# Substitutions in an antibody Fv directed at RecX

The target is the bacterial regulatory protein RecX.

Target sequence: MTDDQWYEEAREICLKRLDRRANTRGELADILDSKGVPEPVREAVLDRLTEVGLIDDADFANRWTASRHGMRGLSRRAVAAELSRKGVDSHVIEDATSQITDADELDAATELAITKLRAGRGIEEARLTRRVLGTLARKGYGPHIAWAAICAARDELGEEPPEAPTTGLFD

Starting Fv, with heavy (HC) and light (LC) chains each numbered sequentially: VH: EVQLVQSGAEVKKPGASVKVSCKASGYTFDDYLIYWVRQAPGQGLEWIGEIAPEYGIANFNEKFKSRATLTVDTSTSTAYLELSSLRSEDTAVYYCARWDDDDYWGQGTLVTVSS VL: DIQMTQSPSSLSASVGDRVTITCKASQNFDNDLAWFQQKPGKAPKGLIYSATYLESGVPSRFSGSGSGTDFTLTISSLQPEDFATYYCQQYFVFLYTFGQGTKVEIK

Co-folded model of the target and the binder:
Amino acid sequence: MTDDQWYEEAREICLKRLDRRANTRGELADILDSKGVPEPVREAVLDRLTEVGLIDDADFANRWTASRHGMRGLSRRAVAAELSRKGVDSHVIEDATSQITDADELDAATELAITKLRAGRGIEEARLTRRVLGTLARKGYGPHIAWAAICAARDELGEEPPEAPTTGLFD
Amino acid sequence: EVQLVQSGAEVKKPGASVKVSCKASGYTFDDYLIYWVRQAPGQGLEWIGEIAPEYGIANFNEKFKSRATLTVDTSTSTAYLELSSLRSEDTAVYYCARWDDDDYWGQGTLVTVSS
Amino acid sequence: DIQMTQSPSSLSASVGDRVTITCKASQNFDNDLAWFQQKPGKAPKGLIYSATYLESGVPSRFSGSGSGTDFTLTISSLQPEDFATYYCQQYFVFLYTFGQGTKVEIK
């Protein structure tokens, strides 16, 4: 195929995808690469679609962040990892995910901890605590937020906080 | 049955890097943390770090944080430990493990660092 | 960091003996403590979690006790397969440290 024929095919592939839902530049690049579109043609098409506003990674990242953190309770790090796999530039990711504050993370992690503590009633307390911490780790929460969330969750449930060194170790 | 199969022994010079693989089978890879532990000859166990496979997010022992990298390839259910700027005291058997309700350990990978 | 110190570092015992191994933490933590058994050339095997609970398939002659800073592993009647090195491990909030090990040898 000529470069002009490749360009029109790549453009049609991208427009068909974008008609169904928003895509990142990186997602479309991967699709075009899988179809054998030459790199110079891929970049030319993607540059043009970005110029006309059909690709907007910043808008995508902001909406993705709001949805994944707000609806799925993912940590800032987990949302950033998802956006990175979608090929979003690190600067754009930082801008989008910086709107998740430590207080927002604590709130989200606390709600998840409450749910898991309630679901695990009947399990020995230290084992349940470890399971909940593991769940928070898998959602990308670091140890300080995870521990604070467990403590806040137990307080909300009217339970005694876990015995542990809480000052100096985590400060 | 759950299995963790590690790459073979490595011999490295000081200052080099090593990458140890850990291929998991018999379970849903993304659902469990992978732990990395090492043991120097005649010594005790030392935790290096852990990784959450779904997001590739790692937590580290501070001793290793500047030199260790943990990654995963979810398409092959394989975890990797890379340790850079190797020194003779990094000579050890390196283990991957999955530890939650039950313990599963890899067979260990001997890394020897000698000039 | 939480430092874990085991005692003794080694002991000699006969089949049928009661064996007690202690693990002392430098700071109080809950009961997020595990005990592991390791035989030469093998990966470690978990015995006890949460200080007192046996892992699946572990014989009842193994027991754990303690909380806070002082923990104990007891083997009530030592068997030939129990000659190994034993480690305690704290796993409080992603901070994993091991004791230096206790070698149990045949007398």

All structures here are modeled, and each binding outcome is a prediction drawn from them, not a measurement.

## The heavy-chain loops and CDR-L1

Predicted affinity after HC Y55L stands below that of the starting design, which serves as the template until a mutant improves on it. In CDR-H2, Y55 lies against RecX L74, A78, E82 and R138. The mutant cannot be placed reliably on the target, so its contacts are unknown. Leucine remains hydrophobic, but it probably lacks the reach and flat face needed to span these residues.

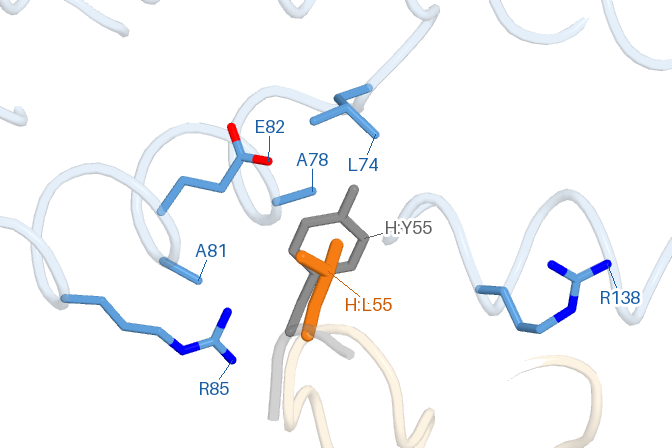
HC Y55L, with the old side chain in gray, the new one in orange, and RecX residues including L74, A78, E82 and R138 in blue. These views use one predicted model apiece and draw its polar contacts as dashes; the description keeps to bonds found in a majority of the models.

Introduced together, HC D31E and HC I57Q are predicted to impair binding severely. In the template, D31 of CDR-H1 only grazes RecX R138, while I57 of CDR-H2 rests on RecX R77 and A78. The mutant yields no dependable binding mode. Replacing a nonpolar contact with a polar amide is a plausible cost, but it cannot be separated from the effect of the longer acid at position 31.

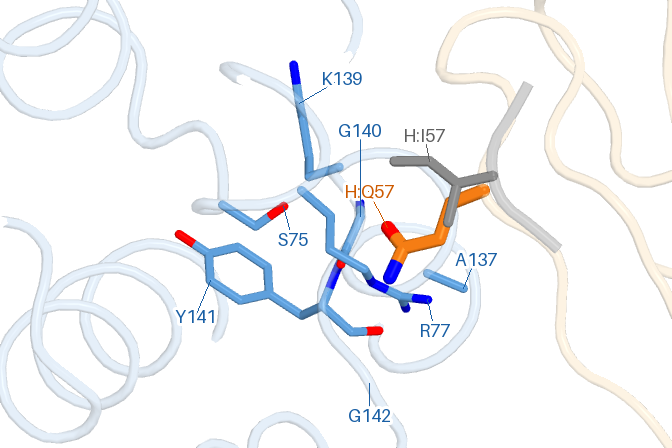
HC I57Q, laid onto the template's pose, near RecX R77, A137, K139 and G140.

For HC D101Y, the computed verdict is a loss. This CDR-H3 aspartate forms salt bridges with RecX R127 and R131, as well as a backbone hydrogen bond to R127. Where the tyrosine would sit is uncertain. It carries no negative charge, however, and the result suggests that these two arginines, about a helical turn apart, favor an acidic partner.

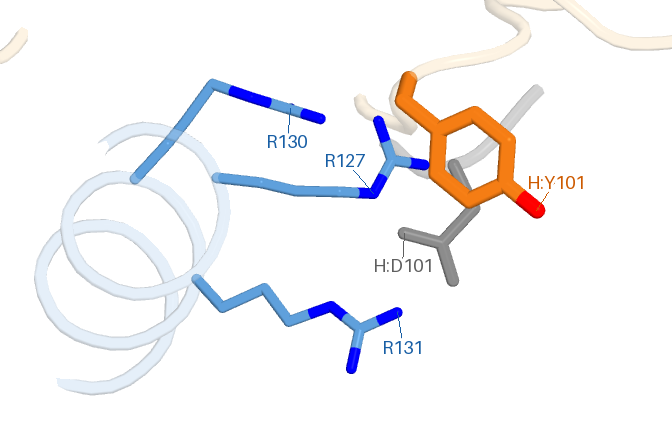
HC D101Y, superimposed on the template's pose, with RecX R127, R130 and R131.

The HC Y55F substitution compromises predicted affinity. It keeps the ring that meets RecX L74, A78, E82 and R138 and removes only the hydroxyl, yet the mutant has no well-defined position on the target. The template shows no hydrogen bond from this hydroxyl to RecX, so the contacts do not account for the loss. A polar tip may simply suit a patch that includes charged residues.

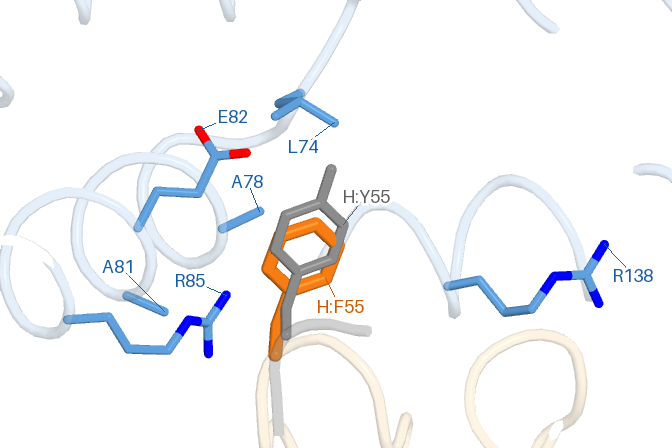
HC Y55F beside RecX L74, A78, E82 and R138.

Modeled affinity after LC D30H falls below that of the template. D30, in CDR-L1, lies close to the like charge of RecX E163, so removing the acid should relieve a repulsion. The mutant complex is too uncertain to show what offsets that relief. Removing an unfavorable charge is evidently not sufficient, and the replacement itself probably matters.

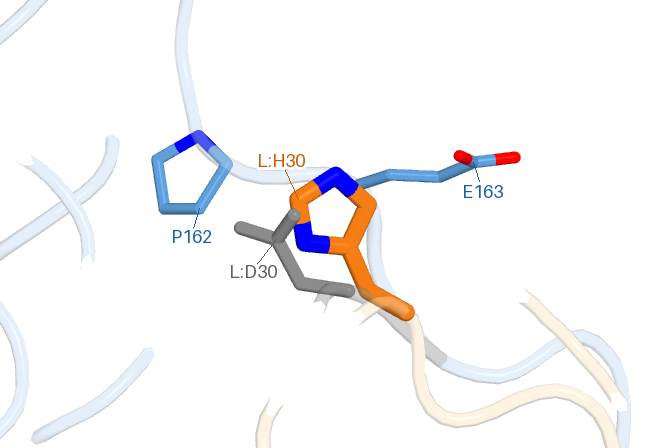
LC D30H near RecX P162 and E163.

When introduced into the template, HC I57K is expected to weaken binding greatly. The isoleucine contacts RecX R77 and A78, whereas no trustworthy arrangement emerges for the lysine mutant. A positive charge beside R77 is likely to be repelled. Both mutants with a polar residue here fare very poorly, consistent with a need for nonpolar packing.

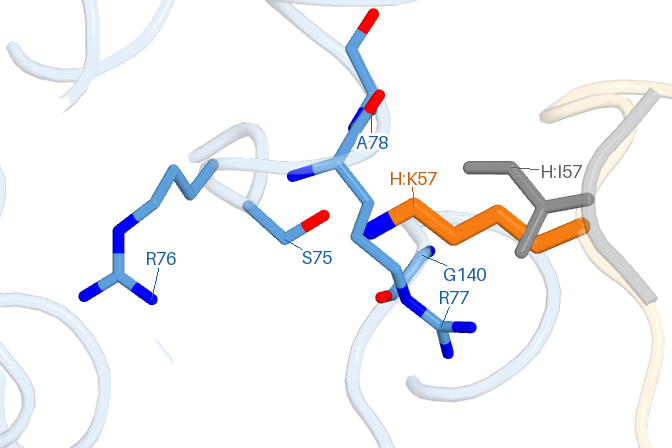
HC I57K, overlaid on the template's pose, with RecX R76, R77, A78 and G140.

For HC Y32D with LC N31R, the prediction is a large loss. Both original residues are peripheral: Y32 in CDR-H1 brushes RecX R138, and N31 in CDR-L1 just reaches RecX E124 and A126. Each new charge looks complementary to its target neighbor, but the mutant cannot be positioned with confidence. Such faint original contacts do not explain the result, and neither substitution can be singled out.

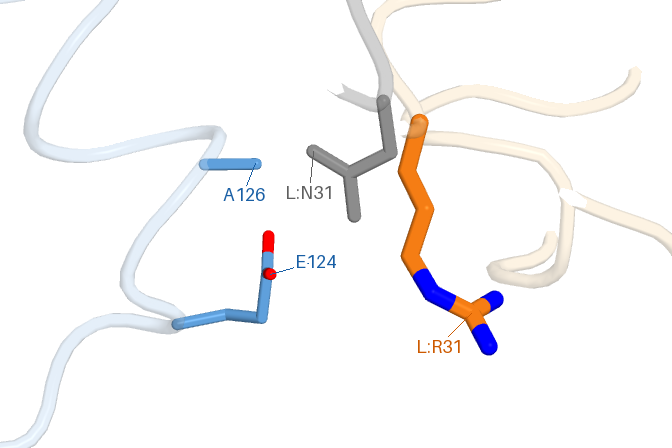
LC N31R next to RecX E124 and A126.

The HC Y55W substitution sharply reduces computed affinity. Tyrosine fits against RecX L74, A78, E82 and R138, while the tryptophan mutant has no reliable fit, perhaps because the indole is too broad. Since leucine and phenylalanine also lose, the site appears to favor the particular size, shape and polarity of tyrosine over hydrophobicity or aromaticity alone.

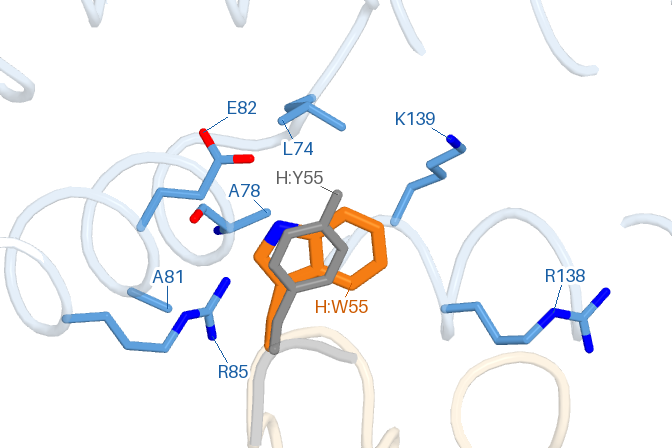
HC Y55W, placed on the template's pose, among RecX L74, A78, E82, R138 and K139.

## CDR-L3, CDR-L2 and the surface around RecX R130

Predicted affinity after LC L95M is about level with that of the template. L95, in CDR-L3, makes only glancing contact with RecX L169, and methionine finds no persistent partner. Exchanging one marginal hydrophobic side chain for another apparently changes little, and the starting design remains the template.

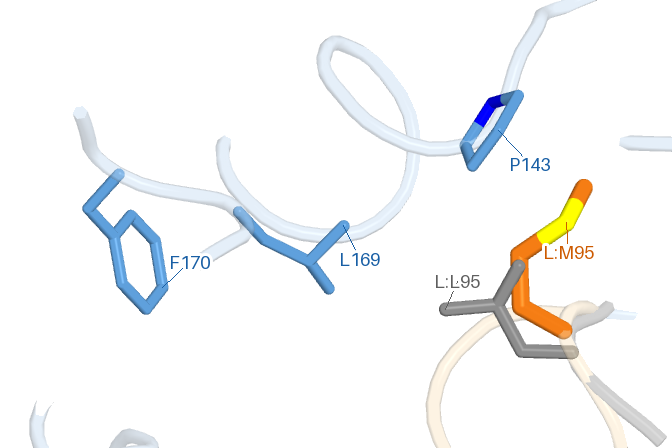
LC L95M with RecX P143, L169 and F170.

Placed in this template, LC Y91M greatly improves predicted binding. The CDR-L3 tyrosine lies against RecX R130, whereas methionine only skims it, and the hydrogen bond from LC Y49 to RecX R127 disappears. These contacts do not explain the gain. One possibility is that a slimmer, flexible side chain lets the surrounding loops settle around R130 more easily than a rigid ring does. This mutant becomes the template.

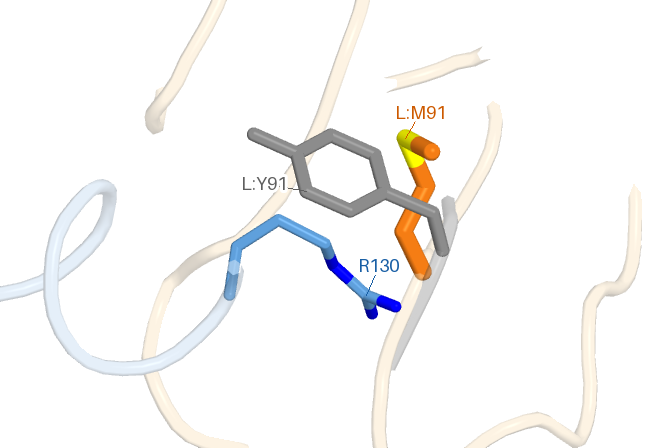
LC Y91M beside RecX R130.

For LC Y53H, the computed verdict is neutral. Both rings at this CDR-L2 position rest against RecX E124, which suggests that either can supply the contact. LC D32 also gains packing against RecX A126, without evident benefit. The substitution is not carried forward.

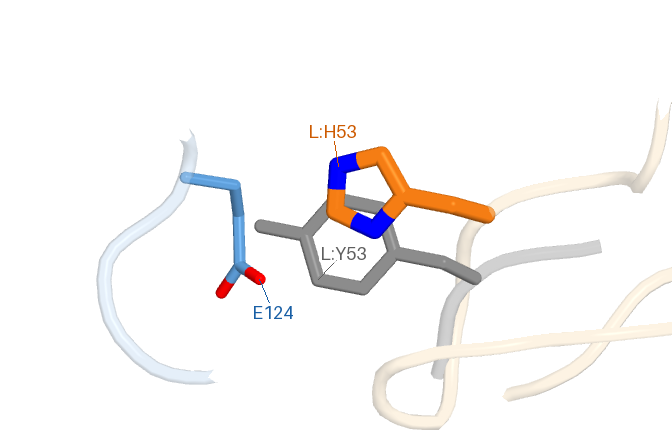
LC Y53H next to RecX E124.

The combination of HC W99Q and LC D30I boosts predicted affinity. In the current template, W99 of CDR-H3 has no stable target contact, whereas glutamine lies against RecX R130. LC D30 only grazes RecX A126, T129 and E163, whereas isoleucine sits on RecX P162. Elsewhere, HC D103 gains a salt bridge with RecX R130, LC Q27 meets RecX T166, and LC S50 meets RecX E124.

A smaller, polar side chain may accommodate the arginine better, and an aliphatic one plausibly suits a proline next to an acidic residue. The share of each substitution is unknown. Both join LC Y91M in the new template.

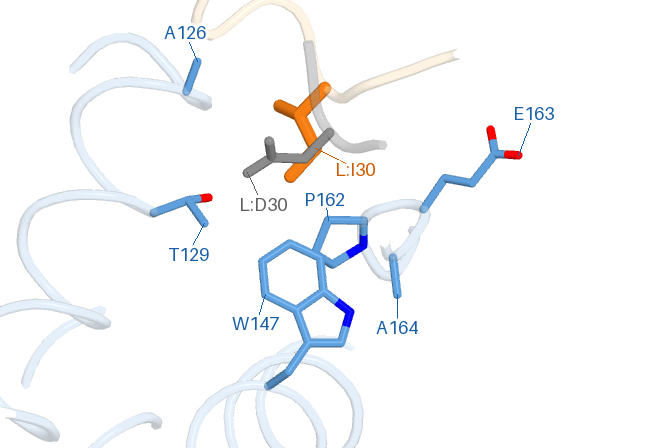
LC D30I among RecX A126, T129, W147, P162 and E163.

Expected affinity after HC Q99F with LC M91Y stands far below that of the template. There, both original residues lie against RecX R130, and M91 now also makes a backbone hydrogen bond to it. In the mutant, phenylalanine scarcely reaches R130, and tyrosine keeps the packing without the bond. Hydrogen bonds from HC D101 to RecX R127 and from LC Q27 to RecX T166 are also lost, although LC Y49 regains its bond to R127. The added rings may crowd the arginine, but this mutant does not separate their effects.

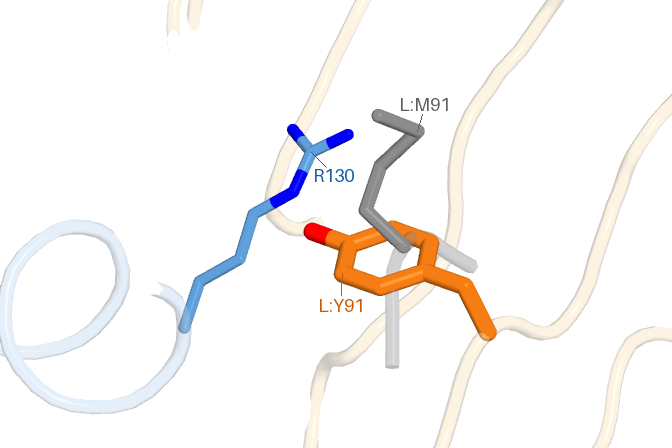
LC M91Y, from the double mutant, with RecX R130.

## CDR-L1, CDR-L3 and CDR-H2

When introduced into the template, LC I30V has essentially no effect on modeled binding. Valine preserves the contact that isoleucine makes with RecX P162. LC L95 gains a contact with RecX F170, while LC F92 loses one with RecX P165. Either branched aliphatic residue seems adequate for the proline, and the template keeps isoleucine.

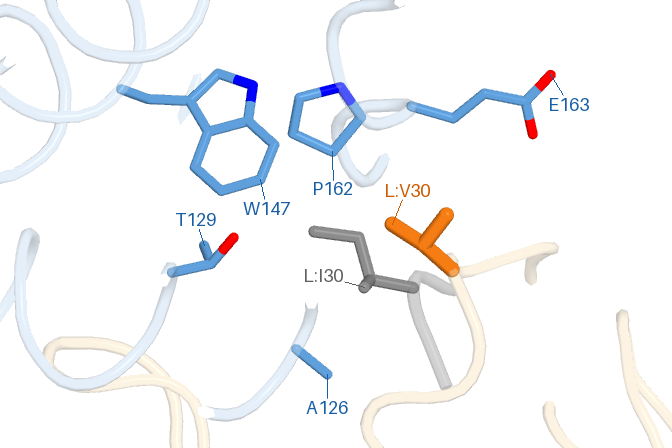
LC I30V near RecX T129, W147, P162 and E163.

For HC A52Y with LC F94L, the predicted verdict is a heavy loss. Position 52, in CDR-H2, contacts RecX R138 as either alanine or tyrosine. In CDR-L3, F94 covers RecX A137, G142, P143 and A146, whereas leucine merely brushes RecX L133 and A137. HC L33 also loses its packing against RecX A137 and R138, and HC D101 its backbone hydrogen bond to RecX R127. New contacts, including a salt bridge from LC D32 to RecX R130, do not compensate. Reduced coverage at LC 94, added bulk at HC 52, or both could be responsible.

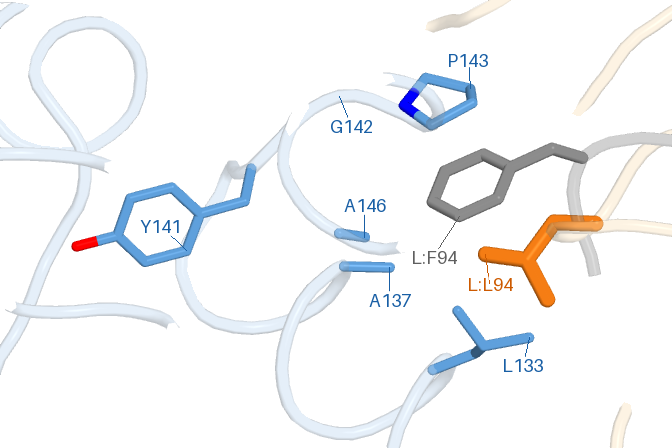
LC F94L with RecX L133, A137, G142, P143 and A146.

The LC M91Y substitution alone severely compromises predicted affinity. Methionine contacts RecX R130 through packing and a backbone hydrogen bond, while the revertant has no dependable placement. Restoring tyrosine is thus sufficient for a large loss even with HC Q99 intact. Methionine is preferred both with and without HC W99Q and LC D30I, supporting the inference that tyrosine fits poorly here.

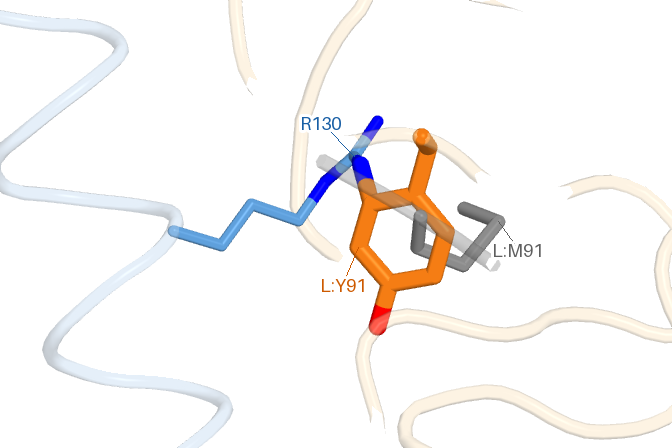
The single substitution LC M91Y beside RecX R130.

Computed affinity after LC F29I with LC V93S lies far below that of the template. F29 in CDR-L1 rests on RecX P165, but isoleucine holds no lasting contact. V93 in CDR-L3 lies against RecX L133 and G134, whereas serine meets P165 instead. The backbone hydrogen bond from LC M91 to RecX R130 is lost, along with packing by LC I2 and S50, although LC N31 gains a hydrogen bond to RecX E124. Both substitutions remove nonpolar surface and may shift how the light chain sits, but their contributions are unresolved. The template is unchanged.

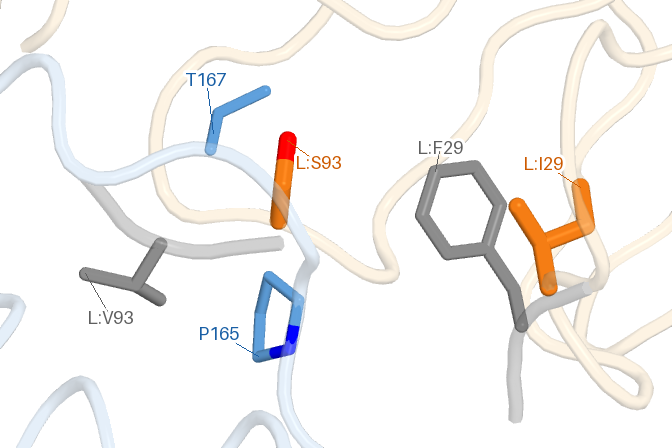
LC V93S and LC F29I near RecX P165 and T167, with the template laid onto the mutant's pose.

## The interface as a whole

The best design carries HC W99Q, LC D30I and LC Y91M. It is predicted to bind far better than the starting Fv, and its interface is modeled with confidence.

Final sequence: VH: EVQLVQSGAEVKKPGASVKVSCKASGYTFDDYLIYWVRQAPGQGLEWIGEIAPEYGIANFNEKFKSRATLTVDTSTSTAYLELSSLRSEDTAVYYCARQDDDDYWGQGTLVTVSS VL: DIQMTQSPSSLSASVGDRVTITCKASQNFINDLAWFQQKPGKAPKGLIYSATYLESGVPSRFSGSGSGTDFTLTISSLQPEDFATYYCQQMFVFLYTFGQGTKVEIK

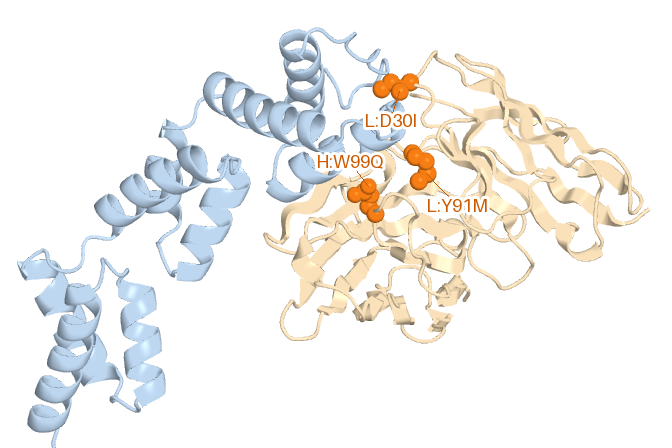
The final complex, with RecX in pale blue, the Fv in pale orange, and side chains that differ from the start as orange spheres.

At the RecX helix bearing R127, R130 and R131, the predictions favor acidic partners together with flexible, uncharged side chains. HC D101 pairs with R131, HC D103 with R130, and LC E55 with R127, while LC M91 and HC Q99 lie against R130. Methionine at LC 91 is the best-supported improvement, whereas glutamine at HC 99 is supported only in combination.

Around that charged center, the models favor well-fitted aromatic and aliphatic residues. These are tyrosine at HC 55 for the patch spanning RecX L74, E82 and R138, isoleucine at HC 57 for RecX R77 and A78, and isoleucine or valine at LC 30 for RecX P162. Double mutants also argue, less directly, for keeping LC F29, V93 and F94 and a small residue at HC 52. Histidine at LC 53 and methionine at LC 95 are tolerated without benefit.

The predictions disfavor tyrosine at LC 91 or HC 101, lysine at HC 57, histidine at LC 30, and even conservative replacements of HC Y55.